Substitutions in a minibinder against a putative alkaline shock protein

The target was a putative alkaline shock protein from an unclassified Candidatus Arthromitus, possibly just one domain of it. The site combined a helical surface with an adjacent beta strand. All structures and outcomes described here were computed by a structural model, and though plausible, they have not been checked by experiment.

Target sequence: MLHVKTSSGNVYYSEELIKNIVTLATMECNAVVGLANRNFREDNNNLSSGVKINLTEDKSKLNIHVFVIIKYGIKISIIANDIIHLIKDSIERFLELYINSIVVNVRGIRYEN

Starting binder, 63 residues: QSISYDGENFAWEVTPSEGYYLLELRASLLDDPNNEVTLTQIIPKEAEEAIDEIIEAFIEDFQ

The predicted pose of the binder on its target:
């Protein structure tokens, strides 16, 4: 459970809910092949394992790390901006939660046929 | 004994290991510097010459 401080009190979010929203938003990006594990040596059985979240020190905002494999031939800056916009839009749509930072970690680049 | 560069909006690091290099690149996004992109690649020692090309292509992407 994430314990978030808001102007109207404390709100509790399931971490798994937030990770699932982030995962689905990231996969909406056409250039994303899939999510990757944070660790090169870990098994890739759980797509939500490619998402790391934490709160800022004051517990008012969310920090998000996504680990992705992307398609070759598209500028990484364009892909990252697309992912960030998709994540921000999805969080604002489903949750009343402020985002502090989104870090897109590219772990692989694939030639897709 | 990694070799690295750490600039204002862009950084990279090359860490040698057994049989490969670990290449890590990072760039801050211009519209919100709290947002970042990283690229992590494992480069076999046989492909060492590709490292400079990968770094240069990454820098150009964020120009």
């Amino acid at each position: 459970m994430l314990h978030v401080k808001t102007s109207s009190g404390n709100v509790y979010y399931s971490e798994e809910l937030i990770k699932n929203i982030v995962t689905l938003a990231t996969m909406e990006c056409n250039a994303v092949v899939g999510l990757a594990n944070r660790n090169f040596r870990e098994d890739n059985n759980n797509l939500s394992s490619g998402v790391k979240i934490n709160l800022t020190e004051d517990k008012s905002k969310l920090n998000i790390h996504v680990f992705v494999i992307i398609k070759y031939g598209i500028k990484i800056s364009i892909i990252a901006n697309d992912i960030i916009h998709l994540i921000k839009d999805s969080i604002e749509r489903f949750l009343e939660l402020y985002i502090n930072s989104i870090v897109v970690n590219v772990r692989g680049i694939r030639y897709e046929n | 004994q990694s070799i690295s560069y750490d600039g204002e909006n862009f950084a990279w690091e090359v860490t040698p290991s057994e049989g490969y290099y670990l290449l890590e690149l990072r760039a801050s996004l211009l519209d919100d510097p709290n947002n970042e992109v990283t690229l992590t690649q494992i480069i076999p020692k046989e492909a060492e010459e590709a490292i400079d090309e990968i770094i240069e292509a990454f820098i150009e992407d964020f120009q």

In the starting model, the binder's fourth strand paired with the target's strand, as Glu36, Thr38 and Thr40 formed backbone hydrogen bonds with target Ile102, Val104 and Val106. The preceding binder loop reached target Ile84 and Asn100 to Ile102, while the binder's helix met target Lys75 to Ser77. Each mutant was made from the running best, initially this design, and compared with it.

The first mutant changed binder Asn35 to Ile. This loop asparagine rested against target Ile84 and hydrogen bonded to the backbone of target Ile102. Predicted binding was reduced, and the model could not place the mutant reliably. Isoleucine might seem a good neighbor for Ile84, but its side chain cannot form hydrogen bonds, so it probably gave up a useful polar anchor.

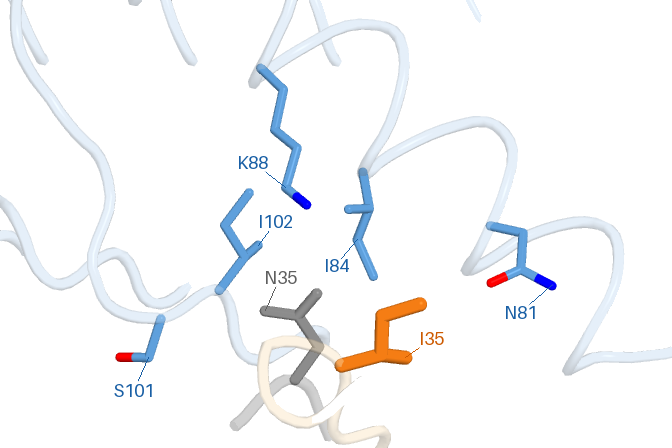
Binder Asn35 to Ile near target Ile84 and Ile102, with the old side chain gray, the new one orange and target residues blue, as in all close-ups. Only one of the repeated predictions is pictured each time, with dashes for its possible hydrogen bonds; a bond that most other predictions lack is treated as absent in the text.

Next, Asp61 in the binder's helix was changed to Val. The aspartate touched target Lys75 and hydrogen bonded to the backbones of target Ile76 and Ser77, as well as to the Ser77 side chain. The result was a large reduction in predicted binding, with no dependable pose. Backbone NH groups at the start of a helix, as here in the target, lack their usual partners. A carboxylate can cap them, which valine cannot do.

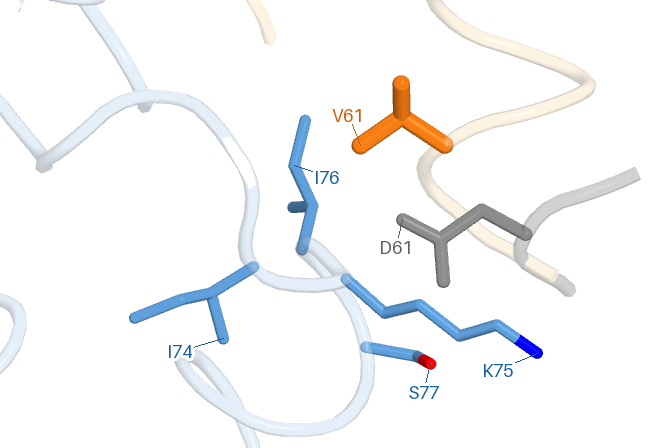
Binder Asp61 to Val beside target Lys75, Ile76 and Ser77.

Binder Val37, a strand residue lying against target Ala80, was then changed to Trp. Predicted binding was greatly reduced, and the docking became uncertain. The likely cause was crowding, since a large indole ring could have pushed against the target's helix and disturbed the paired strands.

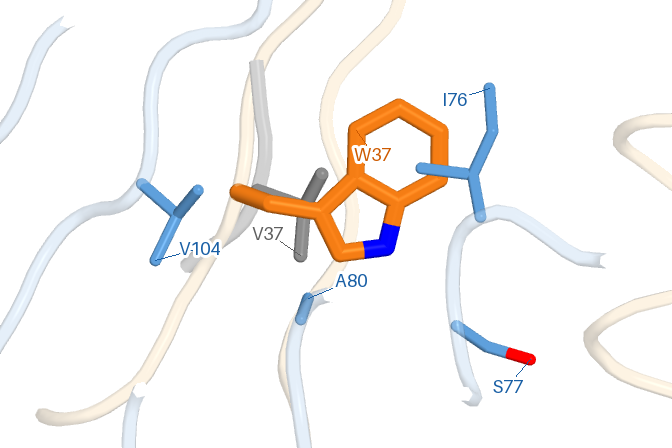
Binder Val37 to Trp near target Ile76, Ser77, Ala80 and Val104.

Another mutant changed binder Asp61 to Glu, lengthening the side chain that met target Lys75, Ile76 and Ser77. This left predicted binding essentially unchanged, and Asp61 was retained. Glutamate touched Lys75 and Ile76 and still bonded to the backbones of Ile76 and Ser77, although the other bonds to Ser77 disappeared. A carboxylate reaching the target backbone thus seemed to matter more than its exact length.

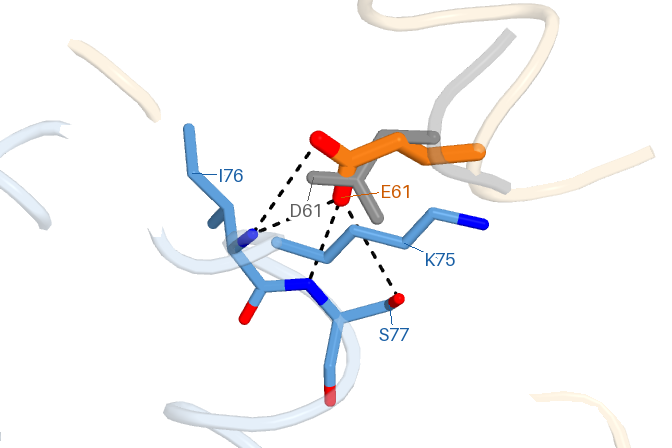
Binder Asp61 to Glu beside target Lys75, Ile76 and Ser77.

On the pairing strand, binder Leu39 to Gly removed a side chain that lay against target Val106. Predicted binding was sharply reduced, and no trustworthy arrangement emerged. Glycine offers no side chain for hydrophobic packing and also makes a strand more flexible, so both effects may have contributed.

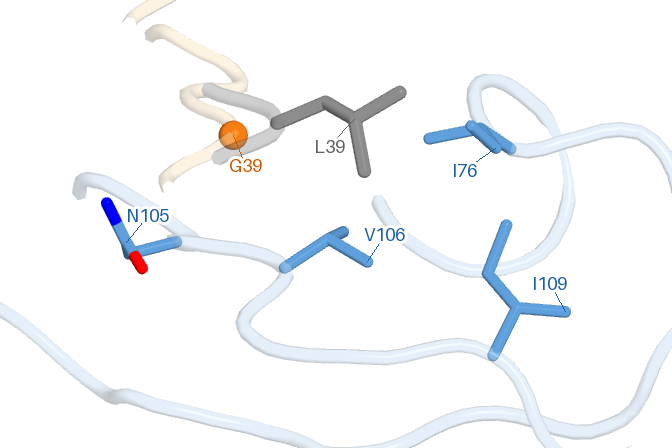
Binder Leu39 to Gly near target Ile76, Val106 and Ile109.

In the binder's loop, Asn34 to Leu replaced a residue that hydrogen bonded to the backbone of target Asn100 and touched target Ser101. Predicted binding stayed about the same, and the substitution was not kept. Leucine only grazed target Asn100, Ser101 and Ile102. The lost hydrogen bond apparently contributed little, perhaps because water competes well at the rim of an interface.

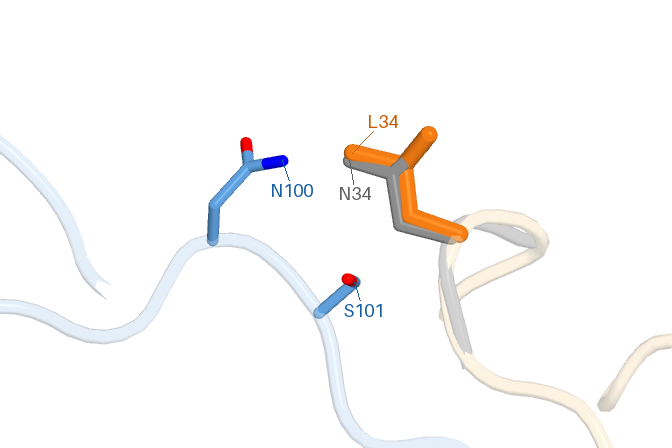
Binder Asn34 to Leu near target Asn100 and Ser101.

Binder Asp61 to Ser put a small hydroxyl in place of the carboxylate bonded to target Ile76 and Ser77. Reduced predicted binding followed, without a reliable pose. Serine can form hydrogen bonds, but it is short and uncharged. Together with the valine and glutamate results, this suggested that polarity alone could not stand in for an acidic group.

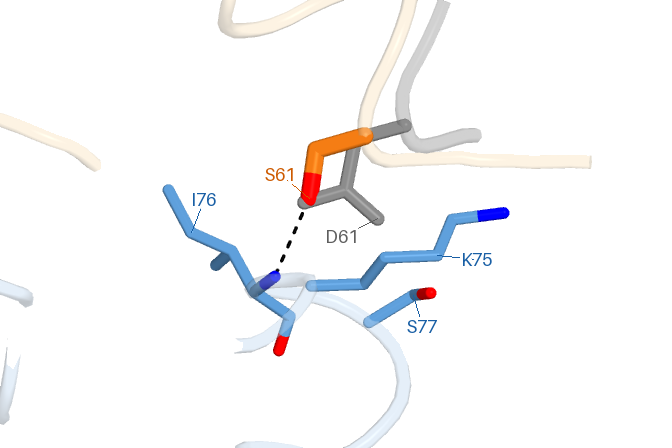
Binder Asp61 to Ser beside target Lys75, Ile76 and Ser77.

Binder Leu39, the neighbor of target Val106, was next changed to Glu. Predicted binding was reduced, and the model was unsure where the binder sat. A charge is costly to bury among nonpolar side chains. Both glutamate and glycine took away leucine's hydrophobic surface, the simplest explanation for their shared direction.

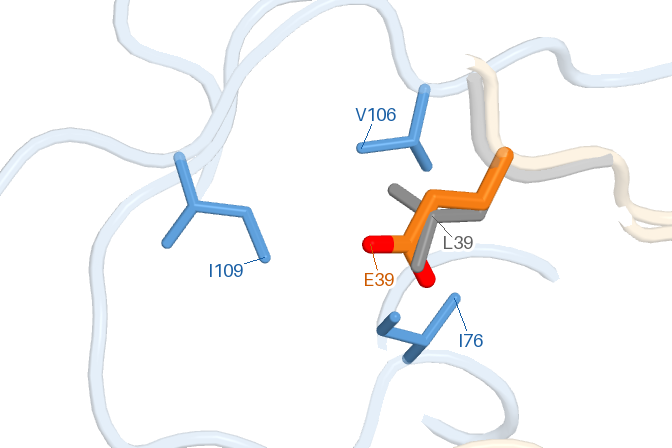
Binder Leu39 to Glu near target Ile76, Val106 and Ile109.

The following mutant changed binder Asp32 to Tyr, at a loop position that only brushed target Lys88. It showed reduced predicted binding and could not be docked with confidence. So faint an original contact did not explain this well. The aspartate may have helped shape the loop or supplied a favorable charge near the lysine.

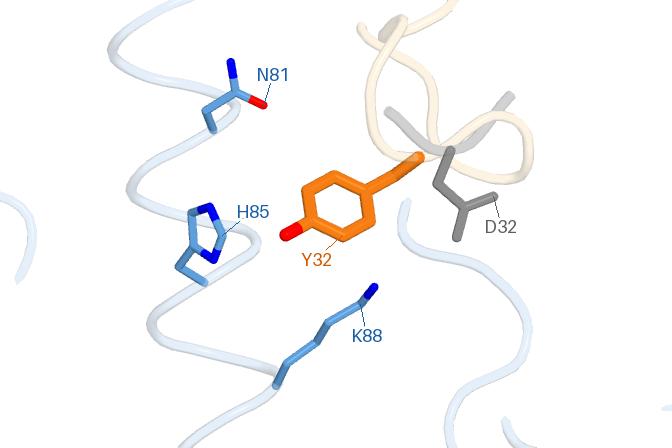
Binder Asp32 to Tyr near target Asn81, His85 and Lys88.

One position earlier, binder Asp31 was changed to Glu. The aspartate had made only glancing contact with target Asn81. Predicted binding was improved, and this mutant became the running best. Glutamate formed a hydrogen bond with target His85, probably because its extra methylene let the same acidic group reach a partner farther along the helix.

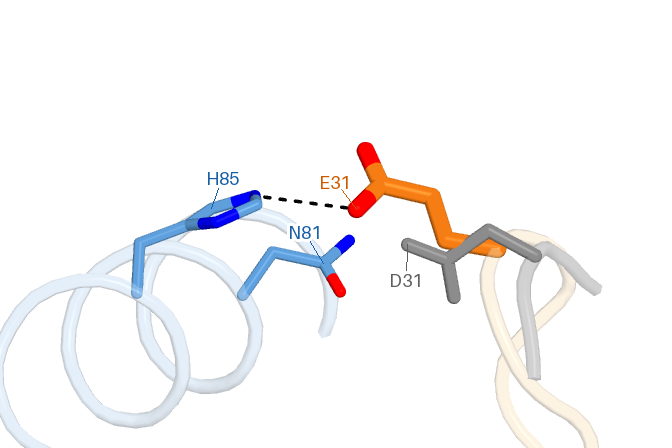
Binder Asp31 to Glu near target Asn81 and His85.

With Glu31 in place, binder Asp61 to Ser was tried again. The aspartate still touched target Lys75 and bonded to target Ile76 and Ser77, and it now also rested against Ser77. This time predicted binding was greatly reduced, again with no credible pose. The new bond in the loop apparently could not compensate for losing the acidic cap.

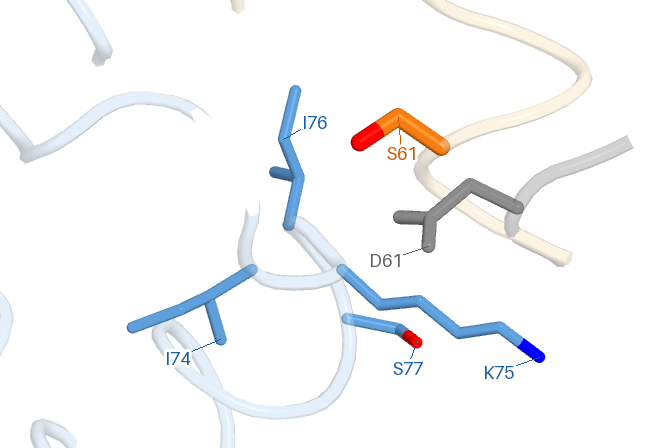
Binder Asp61 to Ser in the Glu31 design, beside target Lys75, Ile76 and Ser77.

Binder Asn35 to Phe then placed an aromatic ring where asparagine had touched target Ile84 and bonded to the backbone of target Ile102. Predicted binding was reduced. Phenylalanine contacted target Ile84, Lys88, Ser101 and Ile102, while binder Leu29 settled against target Ala80 and Ile84 and binder Asn34 gained a backbone bond with Ile102. Like isoleucine, however, phenylalanine lacked the side-chain hydrogen bond, which the added contacts seemingly did not replace.

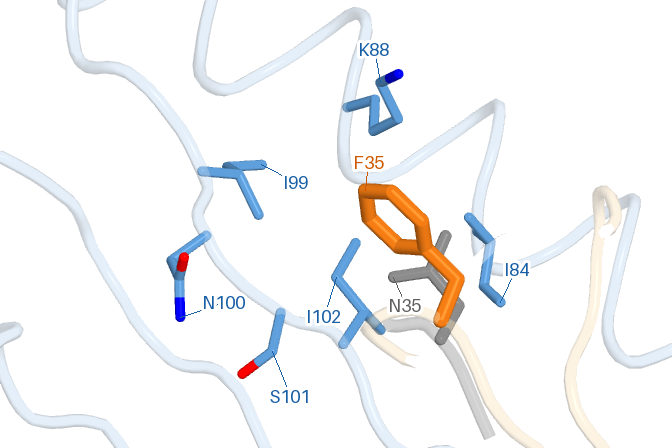
Binder Asn35 to Phe near target Ile84, Lys88, Ser101 and Ile102.

In the binder's helix, Ile59 to Lys altered a residue with no consistent contact with the target. Predicted binding was greatly improved, and Lys59 joined Glu31 in the running best. Lysine made no lasting target contact either, and binder Thr40 lost a contact with target Phe40, so the interface did not explain the gain. An effect on the fold or charge balance of this very acidic binder was possible, but remained a guess.

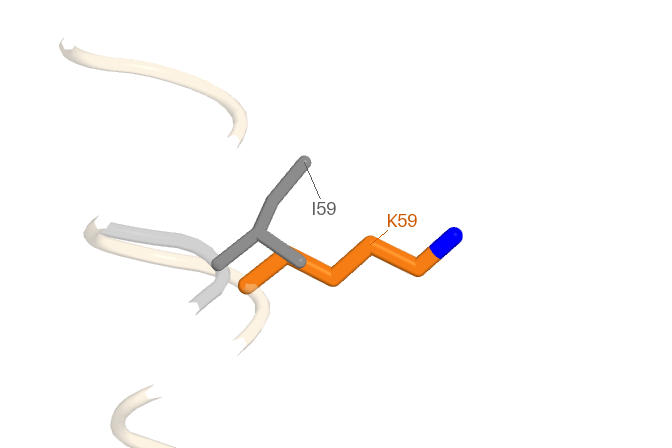
Binder Ile59 to Lys, with no target residue close enough to be drawn.

Binder Leu29, a loop residue that only skimmed target Asn81 and Ile84, was changed to Met. The substitution improved predicted binding and was carried forward with Glu31 and Lys59. Methionine lay against target Ala80, Asn81 and Ile84. Its longer, unbranched side chain probably adapted to this helical surface more easily than the forked end of leucine.

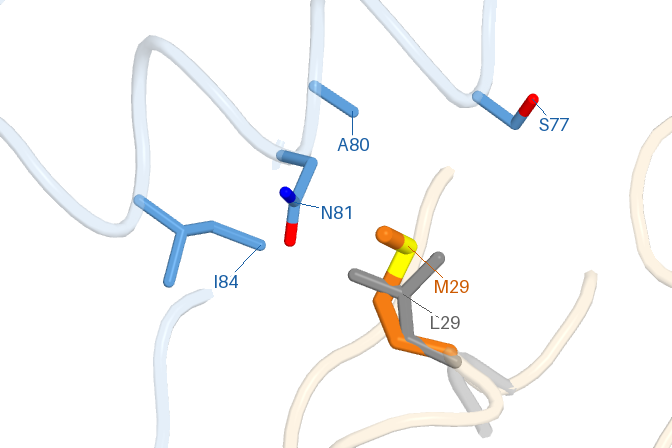
Binder Leu29 to Met near target Ala80, Asn81 and Ile84.

Binder Glu36 to Arg reversed the charge of a strand residue that touched target Val103 and formed backbone bonds with target Ile102 and Val104. Predicted binding was about level with the running best, which kept Glu36. Arginine preserved all of these contacts. The position seemed to work mainly through its backbone, with either long side chain able to lie across Val103.

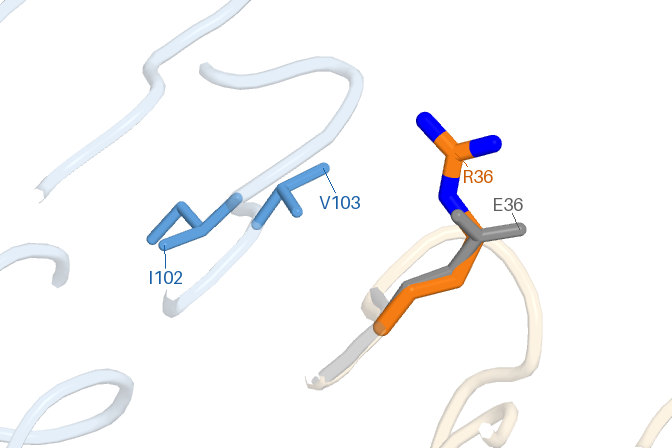
Binder Glu36 to Arg beside target Ile102 and Val103.

Binder Asn35 to Phe was revisited in the design carrying Met29, Glu31 and Lys59, where asparagine still touched target Ile84 and bonded to target Ile102. Predicted binding was reduced by a wide margin. The ring again met target Ile84, Lys88, Ser101 and Ile102, binder Asn34 gained its backbone bond to Ile102, and binder Asp61 picked up a contact with target Ile76. Along with the asparagine's bond, however, the binder lost the bond from Glu31 to target His85 and a contact between Leu39 and target Ile76. These wider changes may account for the larger penalty.

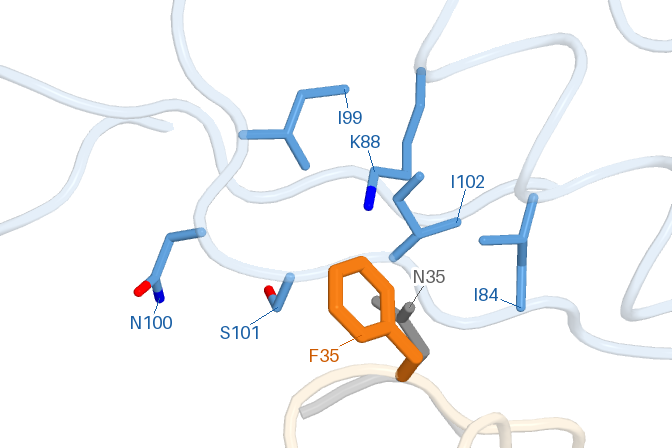
Binder Asn35 to Phe in the Met29 design, near target Ile84, Lys88, Ser101 and Ile102.

The best design overall combined Leu29 to Met, Asp31 to Glu and Ile59 to Lys. Its predicted binding was greatly improved over the start, and its interface was modelled with confidence.

Final binder: QSISYDGENFAWEVTPSEGYYLLELRASMLEDPNNEVTLTQIIPKEAEEAIDEIIEAFKEDFQ

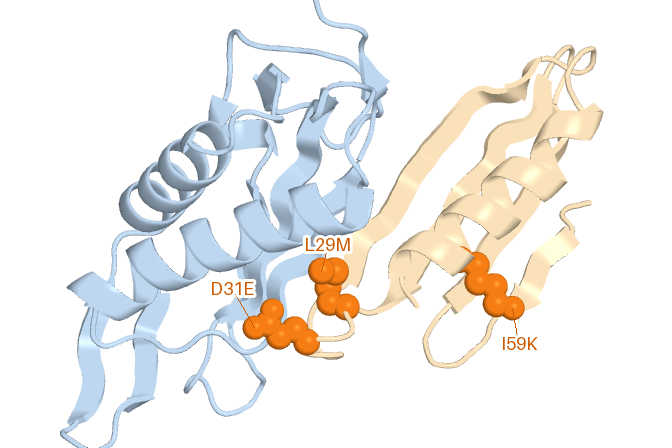
The whole final complex, with the target pale blue, the binder pale orange and the side chains that differ from the start as orange spheres.

Taken together, the predictions favored a binder strand paired with target Ile102, Val104 and Val106 through positions 36, 38 and 40, with either charge tolerated at 36. They favored hydrophobic leucine at binder position 39, against target Ile76 and Val106, and an acidic residue at 61 to cap the backbone of target Ile76 and Ser77. Binder Phe62 also contacted those two residues but was never varied. In the binder's loop, they favored Asn35 for its bond to target Ile102, flexible Met29 against target Ala80, Asn81 and Ile84, and Glu31 to reach target His85, while position 34 accepted leucine. Lys59 was preferred for reasons the contacts did not reveal.

The predictions disfavored valine or serine at binder position 61, glycine or glutamate at 39, hydrophobic replacements at 35, and bulky aromatic rings at 32 and 37. At this site, extra contact surface was expected to help where it left the existing polar anchors intact.